Designing a helical minibinder against a SURP domain

A phenylalanine sits on a helix at the heart of this site, with other nonpolar side chains beside it and charged ones around the rim. It belongs to the target, a SURP motif domain-containing protein from Bilateria, which the 83-residue binder meets with two helices. All structures and outcomes here are computer predictions of binding, not measurements.

Target sequence: MPSIDVIQTPIEDGKLTTEEVPTTKPSIGIIYPPPEVRNIVDKTASFVARNGPEFENRIRQNEVNNPKFNFLQPTDAYHGYYQHKVEEFKQGRGTL

Starting binder: DEEDEEDEEEKEMEKILEAALETLDEEIDELEEEDDDDDDGEDLVEFVQLILRVLQKFARKFPRLQYRVRRLKRRFRRYRARR

Structure prediction before any mutation:
């Protein structure tokens, strides 16, 4: 008798503690930019992941008046997406 | 003591900038290889221009890196002239 029944049992625990699912849901605070902006954001995120947060800070400070880098500002709608991509590249999961 | 730490931070920043210049050099290699048919090329060219400008500003504090920035700018200018 294969133990296929064991696999079925874990699924019924789905109502266990739905409230306790880590509520920092990645999709709630992340707004996806259009493809044109996404290319710049992805490349910048990959570059920052390789070169570190001090490099990011220098770009942010020096390009504060450049709309192409608005996503580096915490107040920008795409900042969450950018930060997510940086983390993905740091973990080796990012795709360009 | 405190001034010694700032010197170490500047040395670390120089290494970071040098690595960033190397990364950008690789990006230009990829542009030269793939090139011509991609619609994405214009966005990547703009990205390289933006990062080069940033790196040039930071490299002003580090004379050794100014030479490398000039070589990269010359290389990128040649790439653009061929398009």
């Amino acid at each position: 008798m294969p133990s296929i029944d064991v696999i079925q049992t874990p699924i019924e625990d789905g109502k266990l503690t739905t409230e306790e699912v880590p509520t920092t849901k990645p999709s709630i605070g992340i707004i996806y930019p259009p493809p044109e902006v996404r290319n710049i954001v992805d490349k910048t995120a990959s570059f920052v992941a390789r070169n570190g947060p001090e490099f990011e800070n220098r770009i942010r400070q020096n390009e504060v008046n450049n709309p192409k880098f608005n996503f580096l500002q915490p107040t920008d709608a795409y900042h969450g997406y950018y930060q997510h991509k940086v983390e993905e590249f740091k973990q080796g999961r990012g795709t360009l | 003591d405190e001034e010694d730490e700032e010197d170490e931070e500047e040395k670390e920043m120089e290494k970071i900038l040098e690595a960033a210049l190397e990364t950008l050099d690789e990006e230009i290699d990829e542009l030269e290889e793939e090139d011509d048919d991609d619609d994405d090329g214009e966005d990547l060219v703009e990205f390289v221009q933006l990062i080069l400008r940033v790196l040039q500003k930071f490299a002003r504090k580090f004379p050794r890196l100014q030479y490398r920035v000039r070589r990269l700018k010359r290389r990128f200018r040649r790439y653009r002239a061929r398009r």

Substitutions are always in the binder. Each design is made from, and compared with, the parent sequence, meaning the best so far.

How would Leu17 to Ala, Leu44 to Asp and Leu55 to Tyr change the interaction? Leu17 and Leu55 rest against target Phe55, and Leu44 against target Lys43. Predicted binding is much weaker, and the parent stays. No reliable complex emerges, so new contacts are unknown; disturbing these leucines together probably costs nonpolar packing.

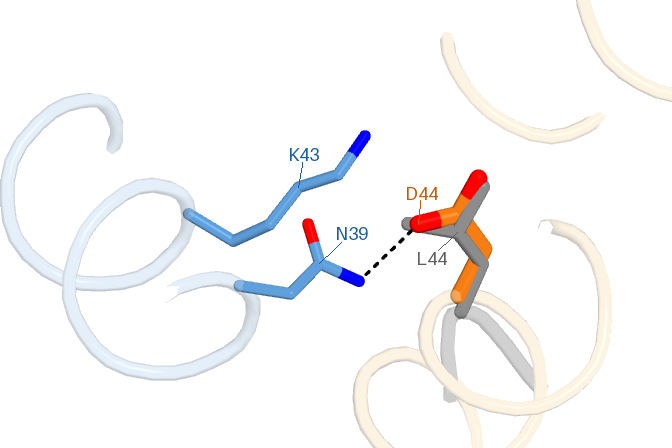
Leu44 to Asp near target Asn39 and Lys43, with the old side chain gray, the new one orange and target residues blue. Dashes in these pictures mark polar contacts in a single prediction; a bond that most other predictions lack is treated as absent in the text.

What do Ala20 to Val, Val54 to Tyr and Leu55 to Val do to recognition? Ala20 meets target Phe47, Asn51 and Phe55, Val54 meets target Glu63, and Leu55 target Phe55. Modelled recognition suffers greatly, and the design is dropped. Both new valines keep the old partners, while Tyr54 spreads across target Phe55, Arg58, Ile59 and Asn62. Contacts fade elsewhere, so the added bulk may disturb the fit.

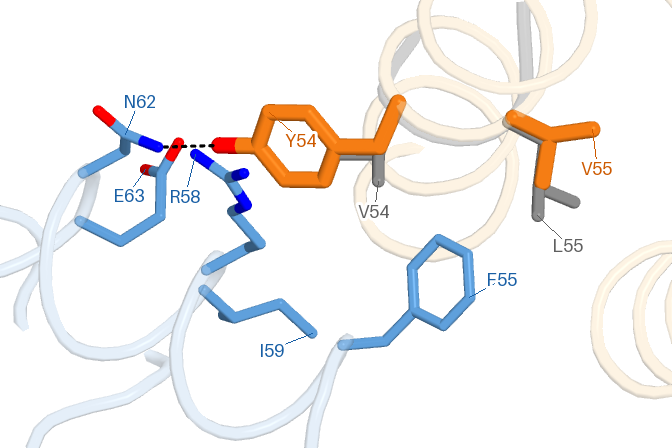
Val54 to Tyr and Leu55 to Val near target Phe55, Ile59 and Asn62, with the old binder overlaid on the new pose.

Should Lys57 to Arg and Phe58 to Met go into affinity maturation? Lys57 forms a salt bridge with target Glu63, and Phe58 lies against target Arg58 and Asn62. Yes; predicted binding rises greatly, and this becomes the parent sequence. Both keep their partners, while binder Val54 gains target Ile59 and binder Glu27 pairs with target Arg50. Flexible methionine may let the helices settle better, though arginine could equally be responsible.

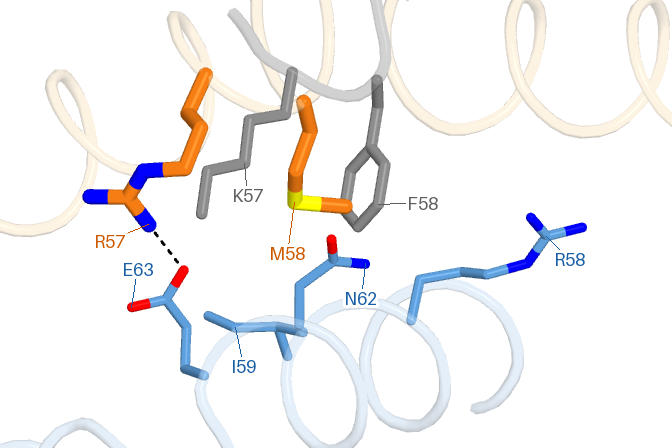
Lys57 to Arg and Phe58 to Met near target Arg58, Asn62 and Glu63.

Will Ile16 to Val and Leu50 to His engage the target more strongly? Ile16 touches target Glu54 and Phe55; Leu50 touches target Ile40, Lys68 and Phe69. No, about as strongly in the model, so the parent stays. The binder shifts, Val16 keeps target Phe55, and His50 touches target Phe69 and hydrogen-bonds to target Glu63, perhaps offsetting lost packing.

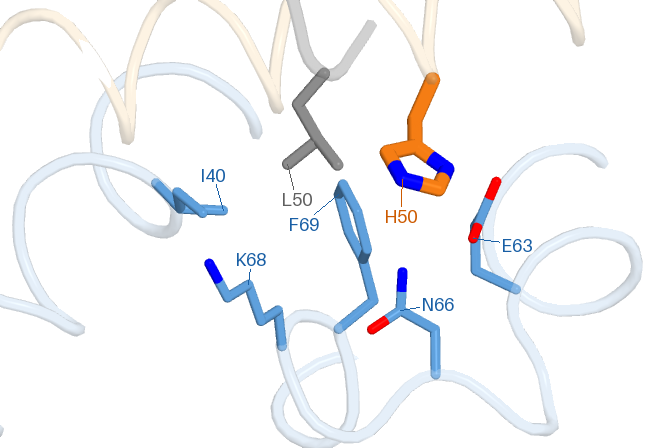
Leu50 to His near target Ile40, Glu63, Lys68 and Phe69.

How would Glu26 to Arg, Glu27 to Ile and Met58 to Lys alter binding? Both glutamates pair with target Arg50, Glu27 also touches target Phe47, and Met58 meets target Arg58 and Asn62. They are predicted to weaken it greatly and are discarded. The model finds no dependable arrangement, plausibly because salt bridges vanish and positive charges now face target arginines.

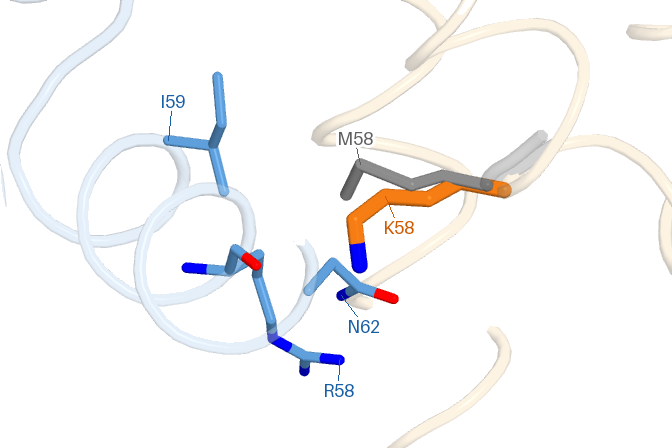
Met58 to Lys near target Arg58, Ile59 and Asn62, with the variant overlaid on the parent's pose.

How is recognition affected by Glu12 to His, Leu44 to Met and Val54 to Ile? Glu12 sits near the like-charged target Glu54, Leu44 touches target Lys43, and Val54 touches target Ile59, Glu63 and Phe69. Computed recognition is essentially the same, and the parent stays. His12 has no lasting partner, Met44 keeps target Lys43, and Ile54 meets target Phe55, Arg58 and Ile59. The binder shifts, apparently accommodating the slightly larger branched side chain.

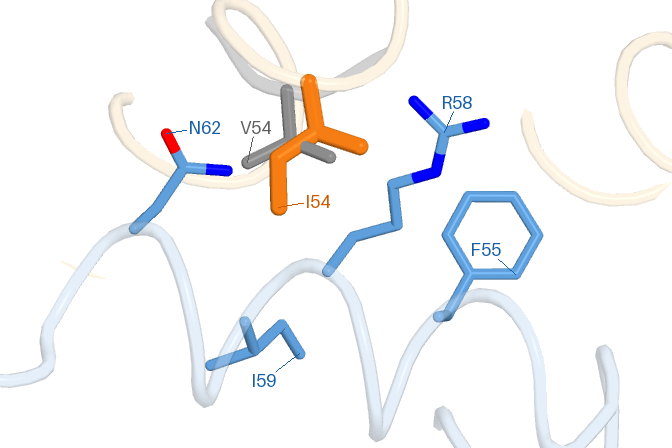
Val54 to Ile near target Phe55, Arg58 and Ile59, with the old binder overlaid on the new pose.

Do Ile16 to Leu, Asp39 to Glu and Leu44 to Met belong in the next round? Ile16 touches target Glu54 and Phe55, Asp39 has no steady partner, and Leu44 touches target Lys43. Yes; predicted binding improves, making this the parent sequence. The new residues have the same partners as the old, so contacts do not explain the gain. Leucine's greater preference for helices may contribute.

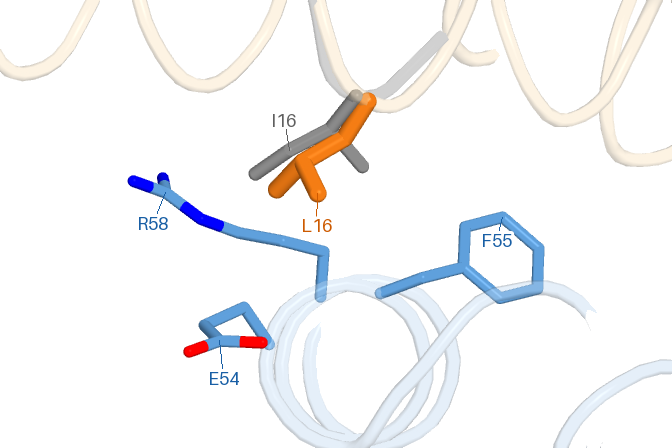
Ile16 to Leu near target Glu54, Phe55 and Arg58.

Will Ala20 to Ser, Thr23 to Leu and Phe47 to Asp tighten the hold? Ala20 meets target Phe47, Asn51 and Phe55; Thr23 meets target Phe47, Arg50 and Asn51; binder Phe47 lies against target Lys43, Thr44 and Phe47. No, the predicted hold is far weaker, and the parent stays. No credible complex forms, perhaps because a charged aspartate suits the nonpolar center poorly.

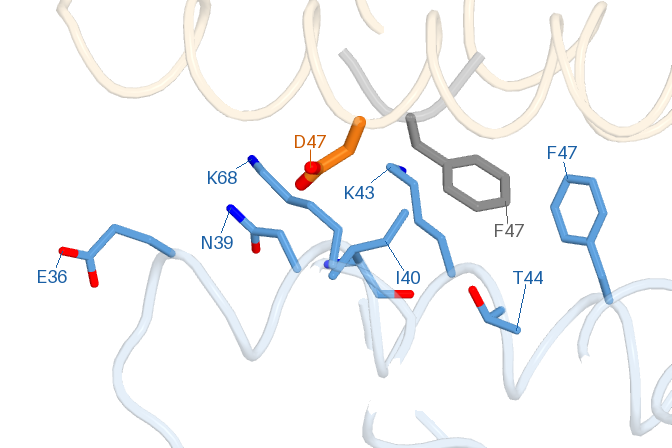
Phe47 to Asp near target Lys43, Thr44 and Phe47.

How would Ala19 to Lys, Asp40 to Glu and Glu46 to Ile change the interaction? Ala19 grazes target Asn51, Asp40 has no stable partner, and Glu46 touches target Ile40. The model suggests little change, and none is kept. Lys19 brushes target Arg50 and Asn51, Glu40 target Leu96, and Ile46 target Ile40, contacts probably too light to matter.

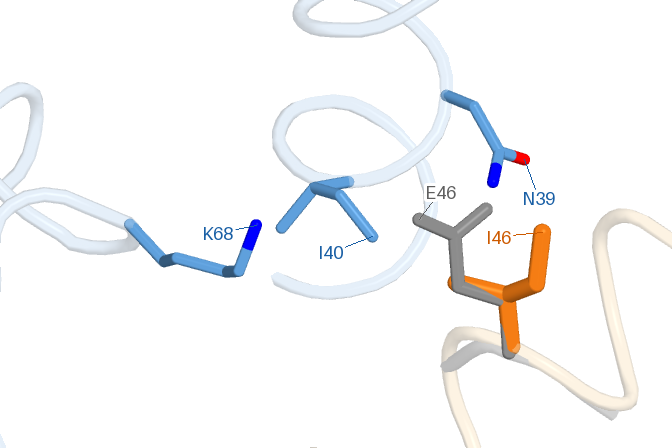
Glu46 to Ile near target Asn39, Ile40 and Lys68.

What happens to recognition with Ala20 to Gly, Glu46 to Thr and Phe47 to Val? Ala20 touches both central target rings, Phe47 and Phe55; Glu46 touches target Ile40; binder Phe47 meets target Lys43, Thr44 and Phe47. Predicted recognition suffers, so the parent stays. The binder shifts, and Thr46 meets target Phe69. Gly20 retains only a backbone hydrogen bond to target Asn51, and Val47 reaches just target Ile40 and Lys43, likely leaving the central rings poorly covered.

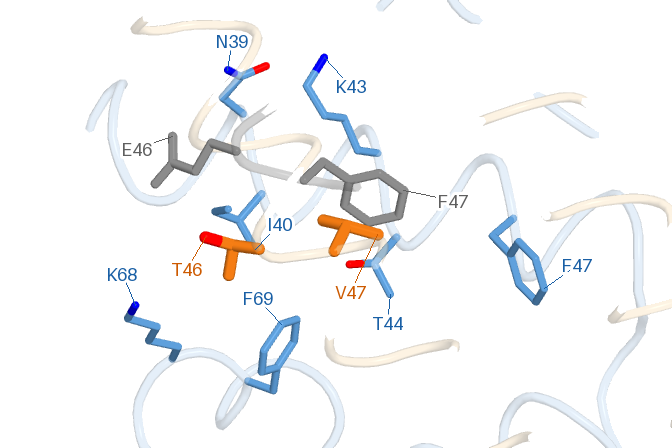
Glu46 to Thr and Phe47 to Val near target Ile40, Lys43, Phe47 and Phe69.

Should Leu16 to Lys, Ala19 to Tyr and Phe47 to Tyr be taken forward? Leu16 touches target Glu54 and Phe55, Ala19 grazes target Asn51, and binder Phe47 meets target Lys43, Thr44 and Phe47. They are optional; modelled binding seems unaffected, and the parent stays. In a shifted pose, Tyr47 keeps only target Lys43. Lys16 pairs with target Glu54 and Tyr19 lies against target Arg50 and Asn51, which may compensate.

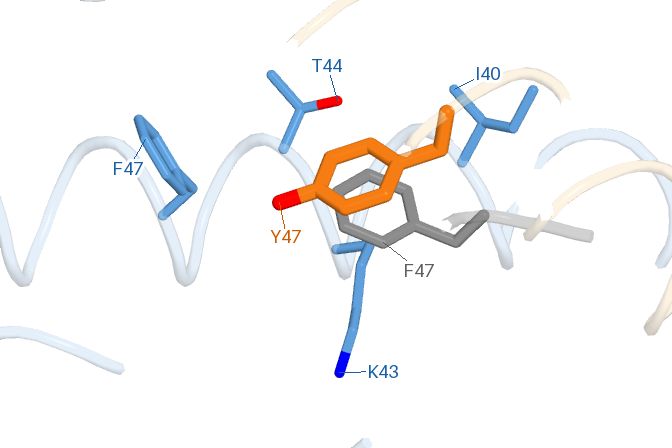
Phe47 to Tyr near target Lys43, Thr44 and Phe47.

Will Ala19 to Lys, Asp40 to Tyr and Asp43 to Ser engage the target more strongly? Ala19 grazes target Asn51, Asp40 lacks a steady partner, and Asp43 touches target Asn39 with a backbone hydrogen bond. Yes, more strongly by prediction, and this becomes the parent sequence. Lys19 hydrogen-bonds to the backbone of target Arg50, Tyr40 and Ser43 both meet target Asn39, and binder Glu27 and Glu30 pair with target Lys43. Lys19 also appeared in a neutral design, so the other substitutions may matter more.

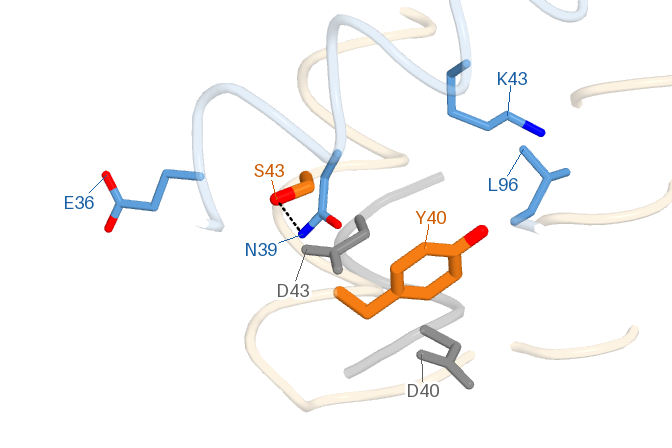
Asp40 to Tyr and Asp43 to Ser near target Glu36, Asn39 and Lys43.

How would Asp29 to Ala, Phe47 to Ile and Leu55 to Met alter binding? Asp29 has no lasting contact, binder Phe47 meets target Lys43, Thr44 and Phe47, and Leu55 touches target Phe55. Computed binding weakens greatly, and the design is dropped. Ala29 stays free, and Met55 touches target Phe47 and Phe55. Ile47 reaches only target Ile40 and Lys43, while binder Ser43 loses target Asn39, suggesting that isoleucine replaces the ring poorly.

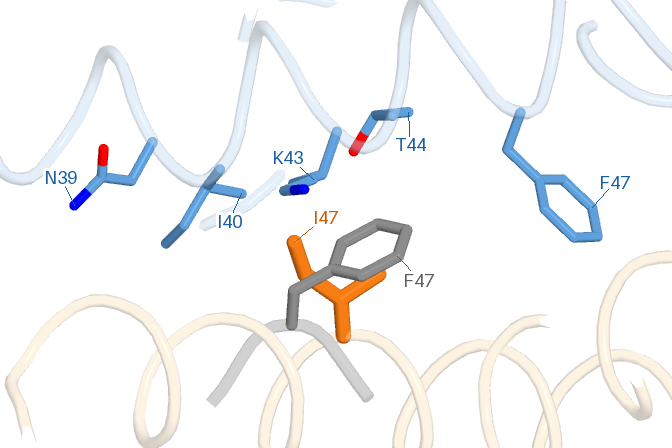
Phe47 to Ile near target Ile40, Lys43, Thr44 and Phe47.

What do Glu12 to Asp, Glu27 to Pro and Phe47 to Arg mean for recognition? Glu12 has no steady partner, Glu27 pairs with target Lys43 and Arg50, and both Glu27 and binder Phe47 touch target Phe47. Predicted recognition suffers greatly, and the parent stays. The complex cannot be modelled reliably. Proline probably disrupts the first helix, and arginine would bring positive charge beside target Lys43.

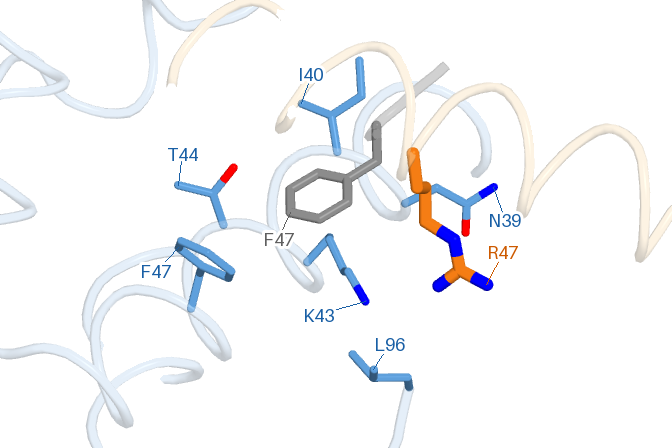
Phe47 to Arg near target Lys43, Thr44 and Phe47.

Should Glu12 to Tyr, Ser43 to Ala and Val54 to Tyr enter affinity maturation? Glu12 is free, Ser43 hydrogen-bonds to target Asn39, and Val54 touches target Ile59, Glu63 and Phe69. No; they greatly undermine predicted binding and are discarded. Tyr12 and Tyr54 hydrogen-bond to target Glu54 and Glu63 respectively, but Ala43 loses its bond and binder Ala20 loses target Phe47. Both designs carrying Tyr54 fare badly, suggesting the ring is too large.

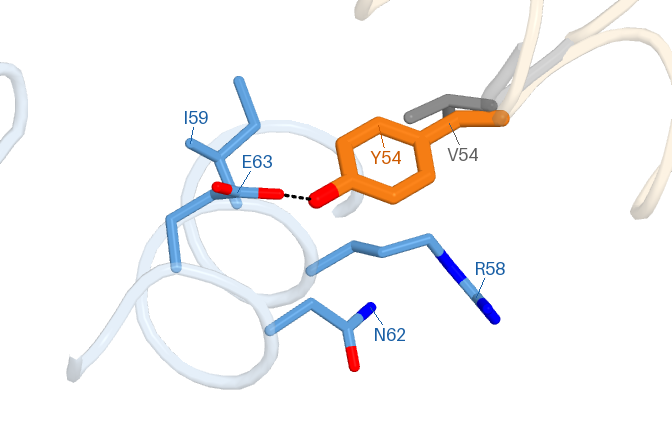
Val54 to Tyr near target Arg58, Ile59, Asn62 and Glu63, with the old binder overlaid on the new pose.

Will Glu26 to Ile, Tyr40 to Asp and Leu55 to Phe strengthen the hold? Glu26 pairs with target Arg50, Tyr40 touches target Asn39, and Leu55 touches target Phe55. No, the modelled hold is weaker, so the parent stays. The new phenylalanine meets target Phe47 and Phe55, but Ile26 and Asp40 lack steady partners and the salt bridges to target Lys43 disappear. These rim losses probably outweigh any added packing.

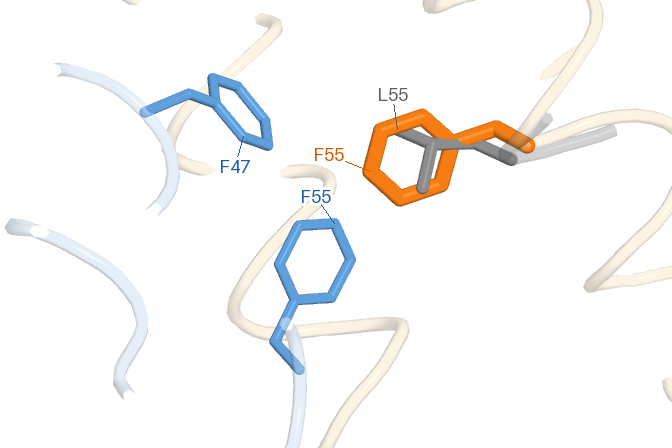
Leu55 to Phe near target Phe47 and Phe55.

How would Phe47 to Tyr, Leu50 to Phe and Val54 to Leu change the interaction? Binder Phe47 meets target Lys43, Thr44 and Phe47; Leu50 meets target Lys68 and Phe69; Val54 meets target Ile59, Glu63 and Phe69. The predicted interaction is far weaker, and none is kept. Tyr47 retains only target Lys43, while Phe50 and Leu54 both press on target Ile59. Since Tyr47 was tolerated earlier, crowding by the other two is a plausible cause.

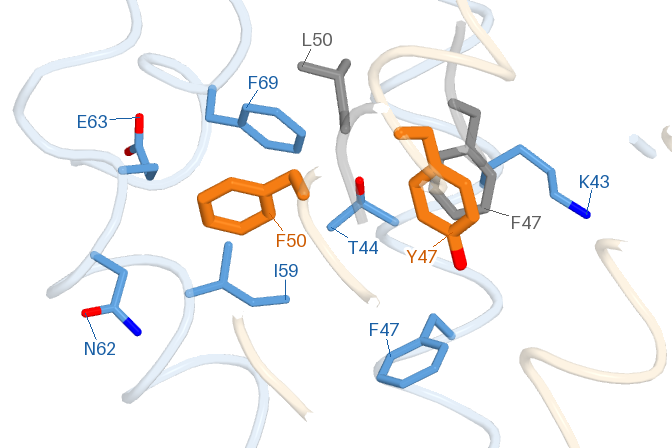
Phe47 to Tyr and Leu50 to Phe near target Lys43, Phe47, Ile59 and Phe69.

How do Glu12 to Arg and Leu50 to Ala affect recognition? Glu12 has no steady partner, and Leu50 touches target Lys68 and Phe69. Computed recognition looks essentially the same, and the parent stays. Arg12 remains free and Ala50 touches target Glu63 and Phe69, so position 50 apparently does not need a large side chain.

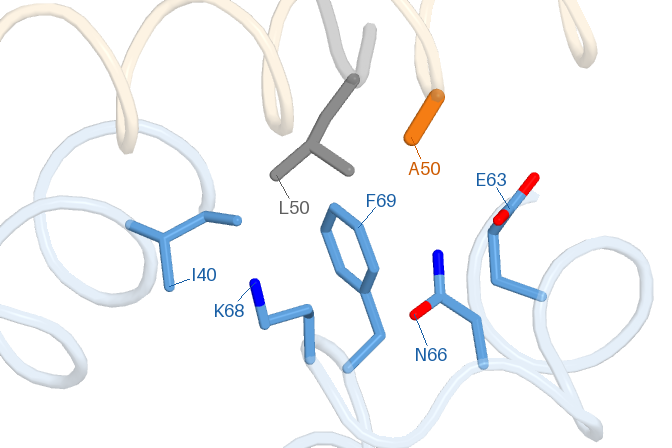
Leu50 to Ala near target Glu63, Lys68 and Phe69.

The best design overall carries Leu16, Lys19, Glu39, Tyr40, Ser43, Met44, Arg57 and Met58. Its interface is modelled with confidence, and its predicted binding is far better than the starting binder's.

Final binder: DEEDEEDEEEKEMEKLLEKALETLDEEIDELEEEDDDDEYGESMVEFVQLILRVLQRMARKFPRLQYRVRRLKRRFRRYRARR

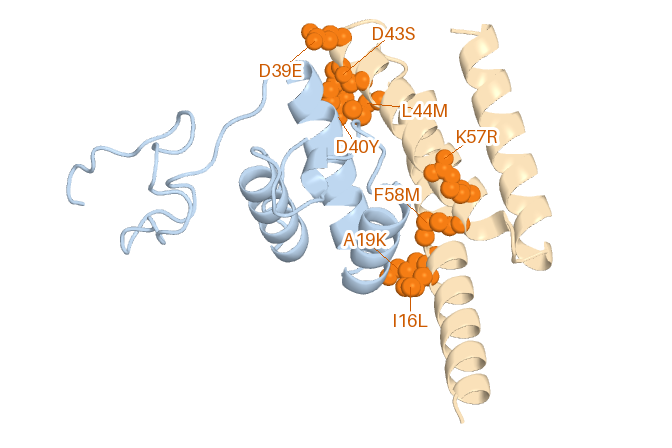
The final complex, with the target pale blue, the binder pale orange and side chains that differ from the start as orange spheres.

The predictions favor close nonpolar cover over target Phe47 and Phe55, supplied by a small Ala20, an aromatic ring at binder position 47, preferably phenylalanine, and the binder's Leu24, Ile51 and Leu55. Near target Ile59 they favor valine or isoleucine at binder position 54, while binder position 50 is more forgiving. Around the rim they favor binder Glu26, Glu27 and Glu30 facing target Lys43 and Arg50, binder Arg57 and Met58 facing target Glu63 and Arg58, and binder Tyr40 and Ser43 beside target Asn39.

Because substitutions were always tested together, individual preferences remain inferences. The patterns to avoid are charged or nonaromatic residues at binder position 47, tyrosine at 54, proline within a helix, loss of the acidic rim residues, and positive charge aimed directly at the target's own.